Designing a Minibinder for Ribosomal Protein bL21

An arginine on a β-strand, able to pair its charge with an acidic partner, marked the binding site on large ribosomal subunit protein bL21 from Chloroflexota. The site also offered a tyrosine, several aliphatic side chains, two glutamines, a loop proline and stretches of accessible backbone.

Target sequence: MKYAIIQSGGKQYRCEEGTTIEVDRLPVAAGAAHTFTDVLLVADEGNVKVGTPTVAGAQVTATALEEFKAPKVVAFRYKAKERQRKKRGHRQIYTRLKIEQIAE

Starting sequence of the 94-residue minibinder: SNFFKEKYEELKKNAEEQGFEPIESIVMYLRFIQTKLSKGKFSPEFKKEAEAELEKMRARLQEAAKNKDDKAAEELLKEAKELMEEVIEEAEKQ

Co-folded model of the target and the binder:
Amino acid sequence: MKYAIIQSGGKQYRCEEGTTIEVDRLPVAAGAAHTFTDVLLVADEGNVKVGTPTVAGAQVTATALEEFKAPKVVAFRYKAKERQRKKRGHRQIYTRLKIEQIAE
Amino acid sequence: SNFFKEKYEELKKNAEEQGFEPIESIVMYLRFIQTKLSKGKFSPEFKKEAEAELEKMRARLQEAAKNKDDKAAEELLKEAKELMEEVIEEAEKQ
């Protein structure tokens, strides 16, 4: 099995070819290609390349599918609303991507 | 404030939720430590020592991965977390 660990927006994600991942919002249009070069690790059939801090020459290509907002979660009526007002009602936006290829 | 400590706790939680193996988690911790050392205010002596430890840990990680040595990876993960905590503590003194 081949996979990679990438970093995007300060978070890390496991990527496998043909799968989807949901990352913090990226400035890419639906249908557009996106390439991750911040690859921390590539594993292929148990052969592991470790980044120092990135794996030189490694790339993960993906296709943006859509953007979506996280569901609004209200833990309980008054406290959640107070904290939400202080945070100005921020809802995290995510980009869904299909992983096309892991190149090393 | 404790922004760095908060980001560290988020990193740990993300690794647990995604079920990252030790080797996968280690690369994330080492990247995080390196970033903090480069951007933070640390004494030259502390930074030099921490960076030297990072270099040793990367070499050990590559060897553990090559040999598929799960015990070495688990021990290294523990050491990476300890180094992270040392860097956090040192950052709080500044």

Every structure here was predicted, and every binding outcome was inferred from those structures rather than measured.

In the starting model, binder E24 formed a salt bridge with that arginine, target R14, and a hydrogen bond to target Y3. Helix 1 of the binder met the backbone of target Q12, helix 2 lay across target I5, L40 and L41, and helix 3 ran along target V48, V50 and T52. Each design was built on and compared with the parent sequence, meaning the best one found up to that point.

1. The substitutions L11->Y and G19->E were together expected to weaken binding. In helix 1, binder L11 had only grazed target Q12, whereas the tyrosine rested against it. In the following loop, the backbone of G19 had hydrogen bonded to target R14, and the glutamate kept only a faint contact. Binder M28 gained contact with target I5, but binder Q62 lost its bond to the backbone of target V50. The lost bonds may have outweighed the added packing, and the parent sequence was kept.

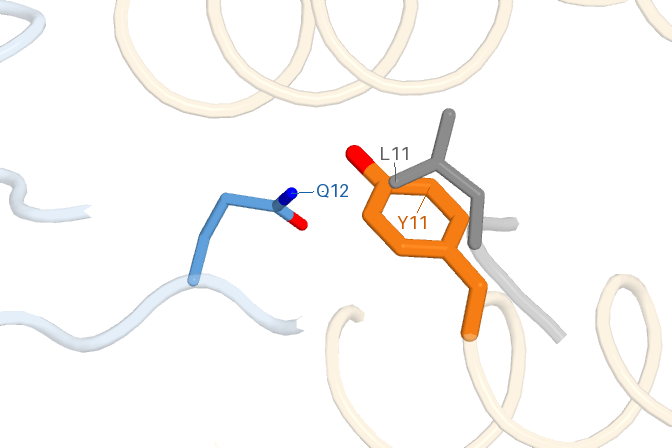
Binder L11->Y beside target Q12, with the old side chain in gray, the new one in orange and the target residue in blue. In every panel, a dashed line is a polar contact in that particular model; the description keeps to bonds found in a majority of the models.

2. The S38->K variant probably bound about as strongly as the parent sequence. Neither serine nor lysine at this helix 2 position made a lasting contact with the target, so the added charge presumably had no partner there. The substitution was not carried forward.

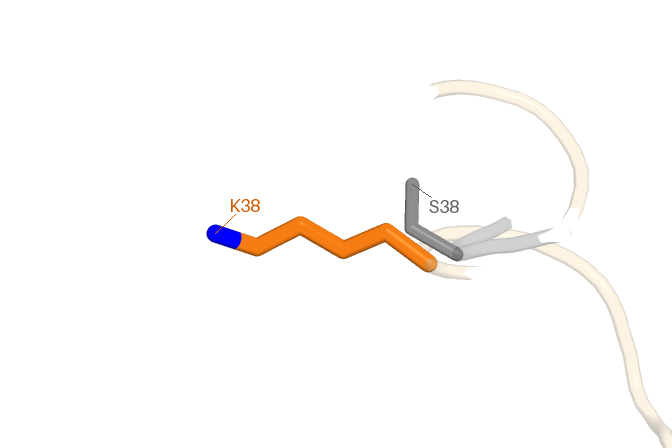
Binder S38->K, with no target residue near enough to be shown.

3. Per the model, V27->M probably impaired recognition of the target severely. Binder V27, in helix 2, had fitted against target L40 and L41, and with methionine the binder could no longer be placed reliably. A compact valine suits a close approach to two leucines, and the longer side chain may have lacked room despite being hydrophobic too. Valine was retained.

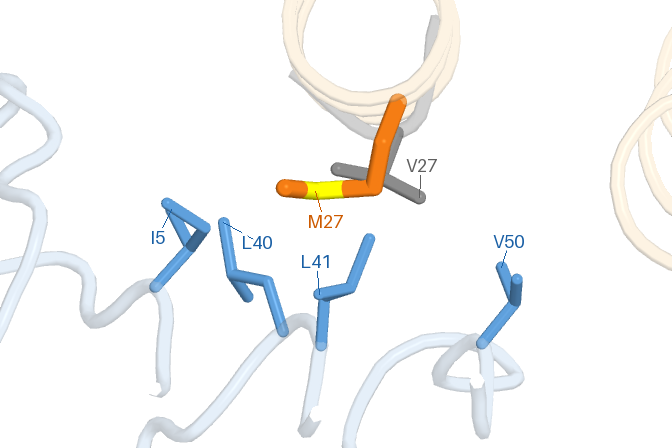
Binder V27->M among target I5, L40, L41 and V50.

4. For M57->L, the predicted binding outlook was neutral. This helix 3 position had no persistent contact with the target before or after the change, and exchanging one hydrophobic side chain for another apparently mattered little. The parent sequence stayed as it was.

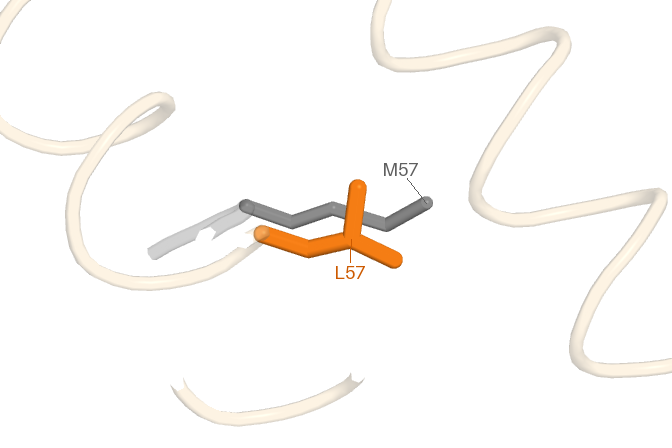
Binder M57->L, with no target residue close enough to appear.

5. The binder was altered by M28->V, and its predicted grip on the target was thereby greatly tightened. At this helix 2 position both side chains leaned on target Q12, so the direct contact did not explain the gain. Elsewhere, binder Q18 acquired a hydrogen bond to the backbone of target R14. One possible reading was that the shorter, less flexible valine let helices 1 and 2 settle more closely against the target's strands. This design became the parent sequence.

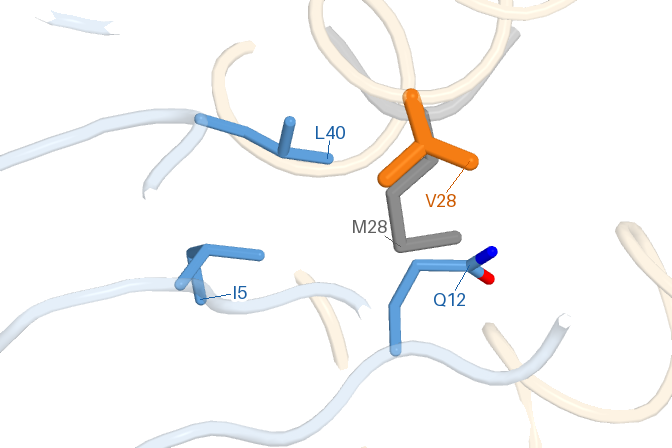
Binder M28->V with target I5, Q12 and L40.

6. L61->M was expected to weaken binding. Leucine and methionine both reached target V50 from helix 3, but with methionine the neighbouring binder Q62 lost its hydrogen bond to the backbone of target V48. The branched leucine may have held the helix at a spacing that suited this bond. Leucine was kept.

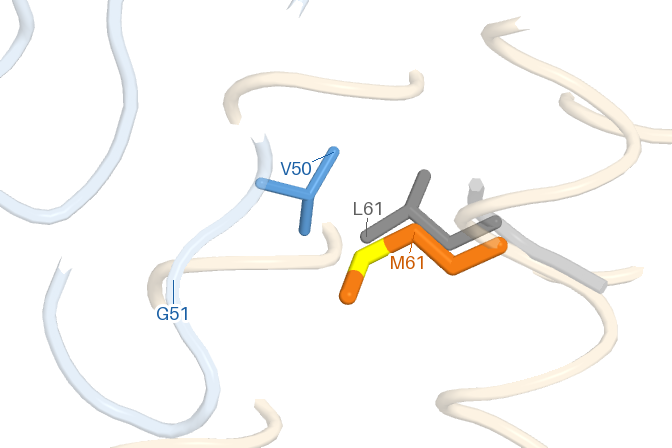
Binder L61->M next to target V50 and G51.

7. The L11->H variant probably bound far less strongly in the model. Histidine, like leucine, only brushed target Q12, but the bond from binder Q18 to the backbone of target R14 disappeared. So slight a direct contact could hardly account for so large a loss, which suggested that leucine helped to position helix 1. The design was set aside.

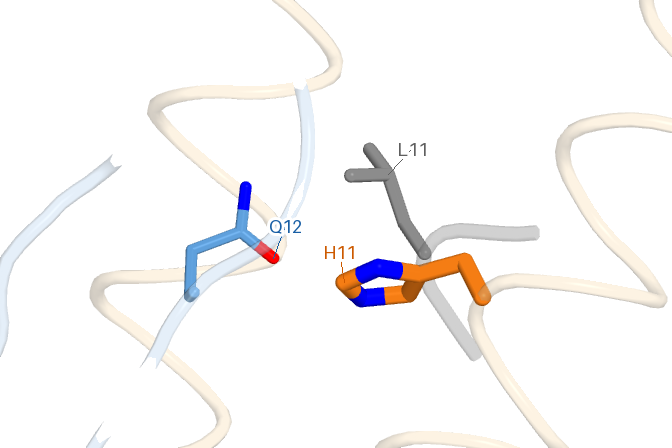
Binder L11->H near target Q12.

8. Per the model, L11->F with F20->Y probably impaired recognition to a large degree. Position 11 remained marginal to target Q12. Binder F20, in the loop after helix 1, had nestled against target I5 and Q12, whereas tyrosine merely skimmed those residues and target Y13 and R14. Binder N14 lost its hydrogen bonds to the backbone and side chain of target Q12, and binder Q18 lost its bond to the backbone of target R14. The added hydroxyl, the bulk at position 11 or both may have displaced helix 1. Neither substitution was kept.

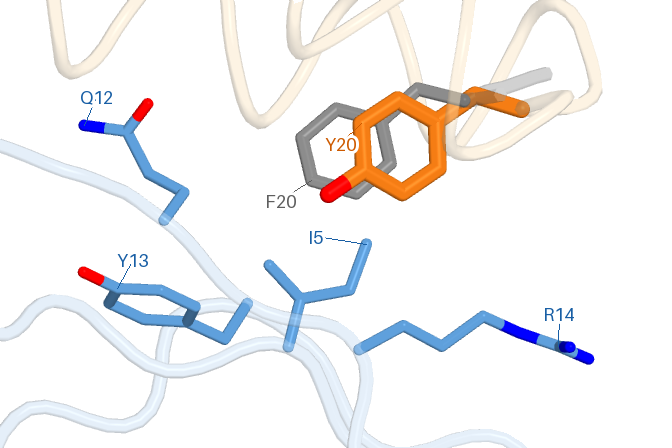
Binder F20->Y with target I5, Q12, Y13 and R14.

9. For R31->Q combined with R58->E, the predicted outlook was negative. From helix 2, binder R31 had stretched across target Q7, L40 and P53 and formed a salt bridge with target D38, and the shorter glutamine retained only P53. In helix 3, R58 had lain against target T52, which glutamate scarcely reached. Binder Q62 also lost its bond to the backbone of target V48. Arginine supplies a long packing surface as well as a charge, and losses at either position could have contributed. The parent sequence stood.

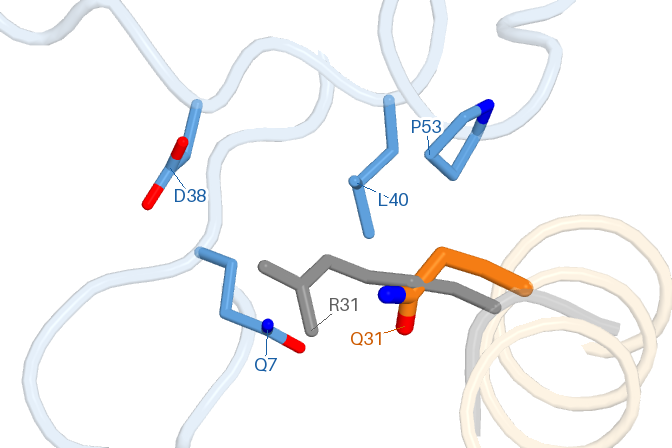
Binder R31->Q with target Q7, D38, L40 and P53.

10. The binder was altered by V28->F and R31->S, and its modelled grip was loosened drastically. Binder V28 had contacted target Q12, and binder R31 had engaged target Q7, D38, L40 and P53, but the variant gave no dependable arrangement to compare. Phenylalanine may have crowded a position where valine had outperformed methionine, while serine was probably too short to replace arginine. The two effects could not be separated, and both substitutions were dropped.

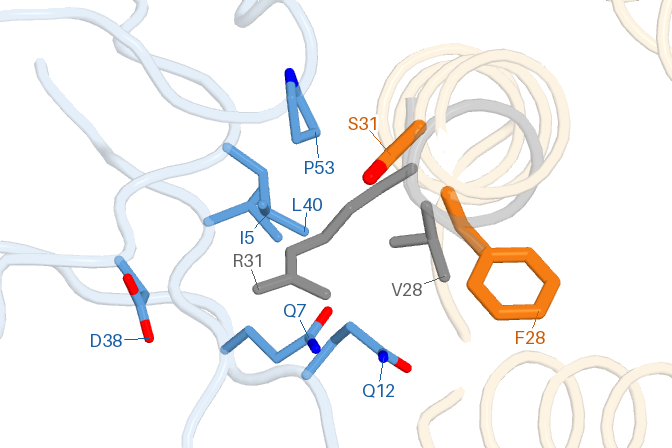
Binder V28->F and R31->S with target I5, Q7, Q12, D38, L40 and P53.

11. Q34->E with Q62->S was expected to weaken binding. Glutamate at position 34 in helix 2 preserved the contact with target P53. In helix 3, Q62 had hydrogen bonded to the backbone of target V48 and V50 and pressed against V50, whereas serine made neither bond and hardly met V50. Binder R31 also lost contact with target Q7. Serine plausibly lacked the reach of glutamine, although a cost from the new charge at position 34 could not be excluded. The design was not adopted.

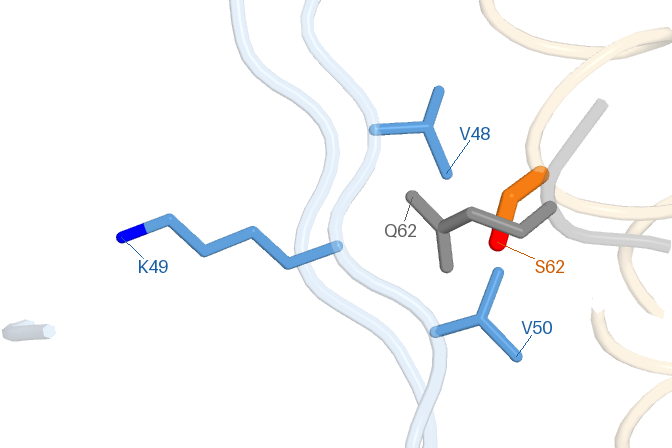
Binder Q62->S alongside target V48, K49 and V50.

12. The variant carrying N14->K and G19->Q was predicted to bind much less strongly. Binder N14, in helix 1, had hydrogen bonded to both backbone and side chain of target Q12, and binder G19 had lightly touched target R14. Neither replacement held a stable contact. Binder Q18 also lost its bond to the backbone of target R14, and binder R31 came away from target P53. An asparagine amide can both donate and accept hydrogen bonds, a role that the long, donor-only lysine probably could not fill. The parent sequence was retained.

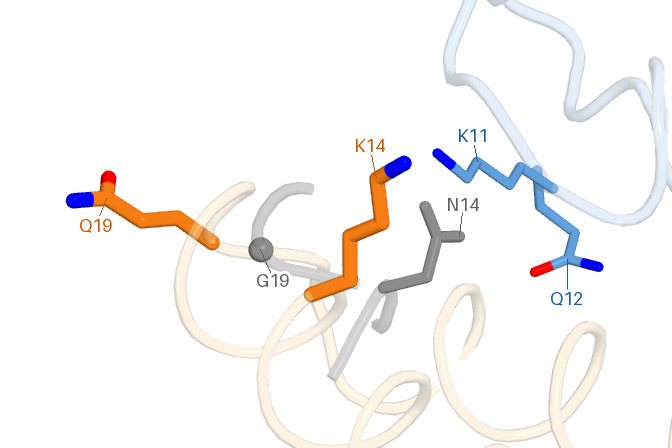
Binder N14->K and G19->Q with target K11 and Q12.

13. Per the model, N14->L with E24->S probably damaged recognition badly, and no trustworthy complex emerged. Leucine had no polar group to reproduce the bonds to target Q12. Serine lacked the charge and length with which binder E24, in helix 2, had paired with target R14, bonded to target Y3 and packed against target Y3 and I5. Either loss might have been decisive, and neither substitution was carried forward.

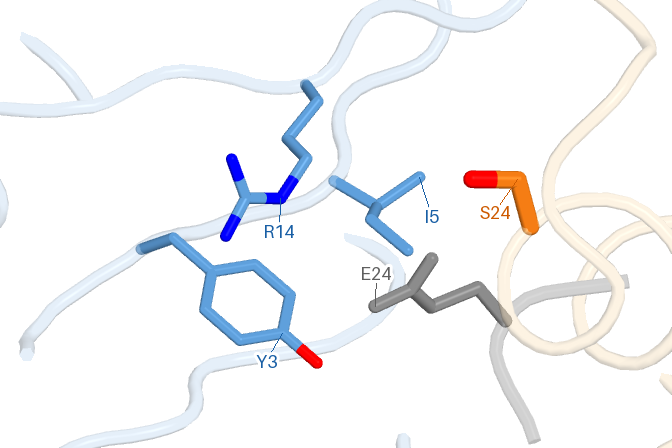
Binder E24->S with target Y3, I5 and R14.

14. For L61->K, the computed outlook was strongly negative. Leucine had covered target V50, and with lysine the position of the binder became uncertain. Burying a charge against valine would cost hydration without supplying a partner. Together with the milder penalty for methionine, this suggested that both hydrophobicity and shape mattered here. Leucine remained.

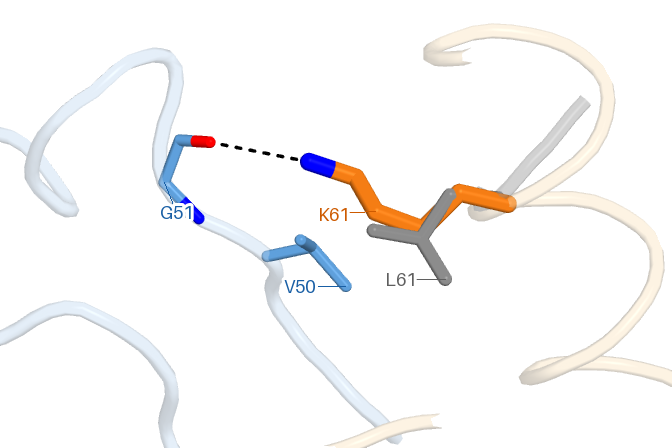
Binder L61->K next to target V50 and G51.

15. The binder was altered by L11->F and R31->P, and its predicted grip was loosened sharply. Phenylalanine again only grazed target Q12, while proline kept just target P53 among the arginine's partners. Binder V27 gained contact with target V50, but binder N14 lost its bonds to target Q12, and binder Q62 its bond to the backbone of target V48. Proline lacks a backbone amide hydrogen and may have distorted helix 2. The N14 bonds had also vanished in design 8, hinting that L11->F shared responsibility. Both substitutions were discarded.

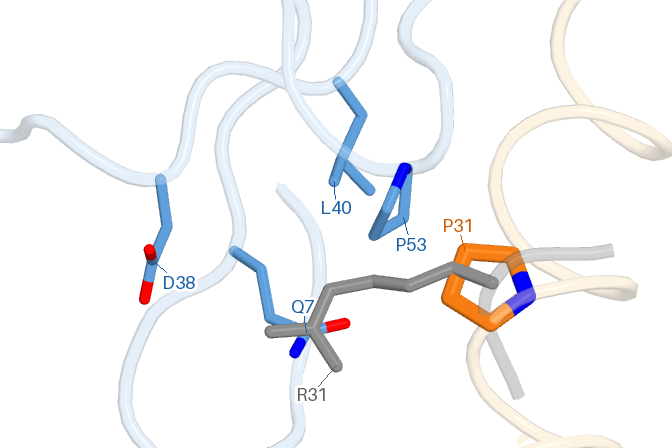
Binder R31->P with target Q7, D38, L40 and P53.

16. R31->Y with A80->V was expected to improve binding. Tyrosine gave up the salt bridge with target D38 but still covered target Q7, L40 and P53. Position 80, in helix 4, had no consistent target contact as either residue. Binder R58 gained packing against target V50 and binder Q62 against target V48, while the bonds from binder Q18 and Q62 to the backbone of target R14 and V50, respectively, were lost. Since glutamine, serine and proline at position 31 had all appeared in poorer designs, broad coverage seemed more useful than charge, although A80->V might have helped through the binder's fold. The design became the parent sequence with both substitutions.

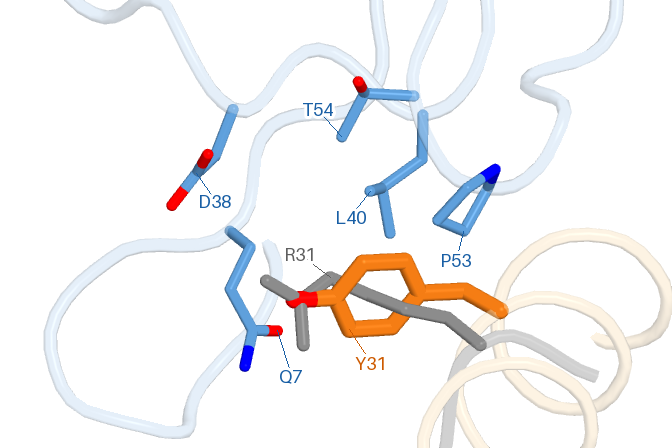
Binder R31->Y with target Q7, D38, L40, P53 and T54.

17. The L11->Q variant probably bound less strongly, according to the prediction. Glutamine touched target Q12 as lightly as leucine had, so the contacts did not explain the decline. As with histidine, an effect on the seating of helix 1 was possible. Leucine was kept.

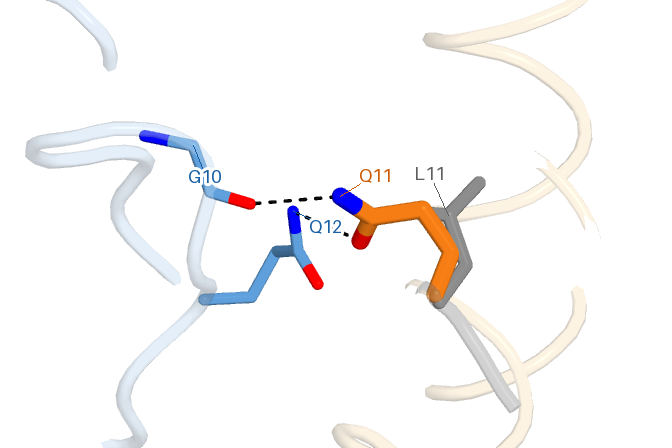
Binder L11->Q near target G10 and Q12.

The best sequence overall was design 16, which carried M28->V, R31->Y and A80->V. Its interface was modelled with confidence, and its predicted binding was far better than that of the starting design.

Final sequence: SNFFKEKYEELKKNAEEQGFEPIESIVVYLYFIQTKLSKGKFSPEFKKEAEAELEKMRARLQEAAKNKDDKAAEELLKEVKELMEEVIEEAEKQ

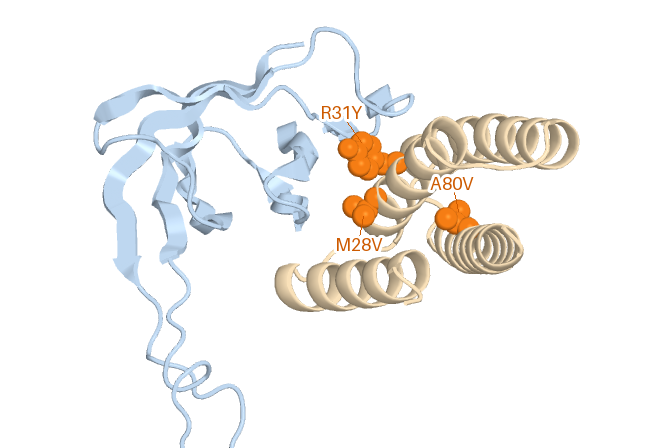
The whole final complex, with the target in pale blue, the binder in pale orange and the substituted binder side chains V28, Y31 and V80 as orange spheres.

At the centre of the interface, the predictions favored compact valines at binder positions 27 and 28, facing target L40, L41 and Q12. They also favored a broad side chain at position 31 to span target Q7, L40 and P53, with tyrosine doing best, though it was tested only alongside A80->V. On either side, the best design retained F20 against target I5, Q12 and Y13, and L61 against target V50.

Around this core, the favored polar residues were an amide at position 14 for target Q12, a carboxylate at 24 for target Y3 and R14, arginine at 58 along target V50 to T52, and glutamine at 62 for the backbone of target V48. The evidence for these and for F20 came from paired substitutions. Binder L11 was preferred to every replacement tried, despite its slight contact. The predictions disfavored longer or bulkier side chains at 27 and 28, methionine or lysine at 61, and designs that shrank residue 31 or removed the hydrogen bonds made by residues 14, 24 and 62.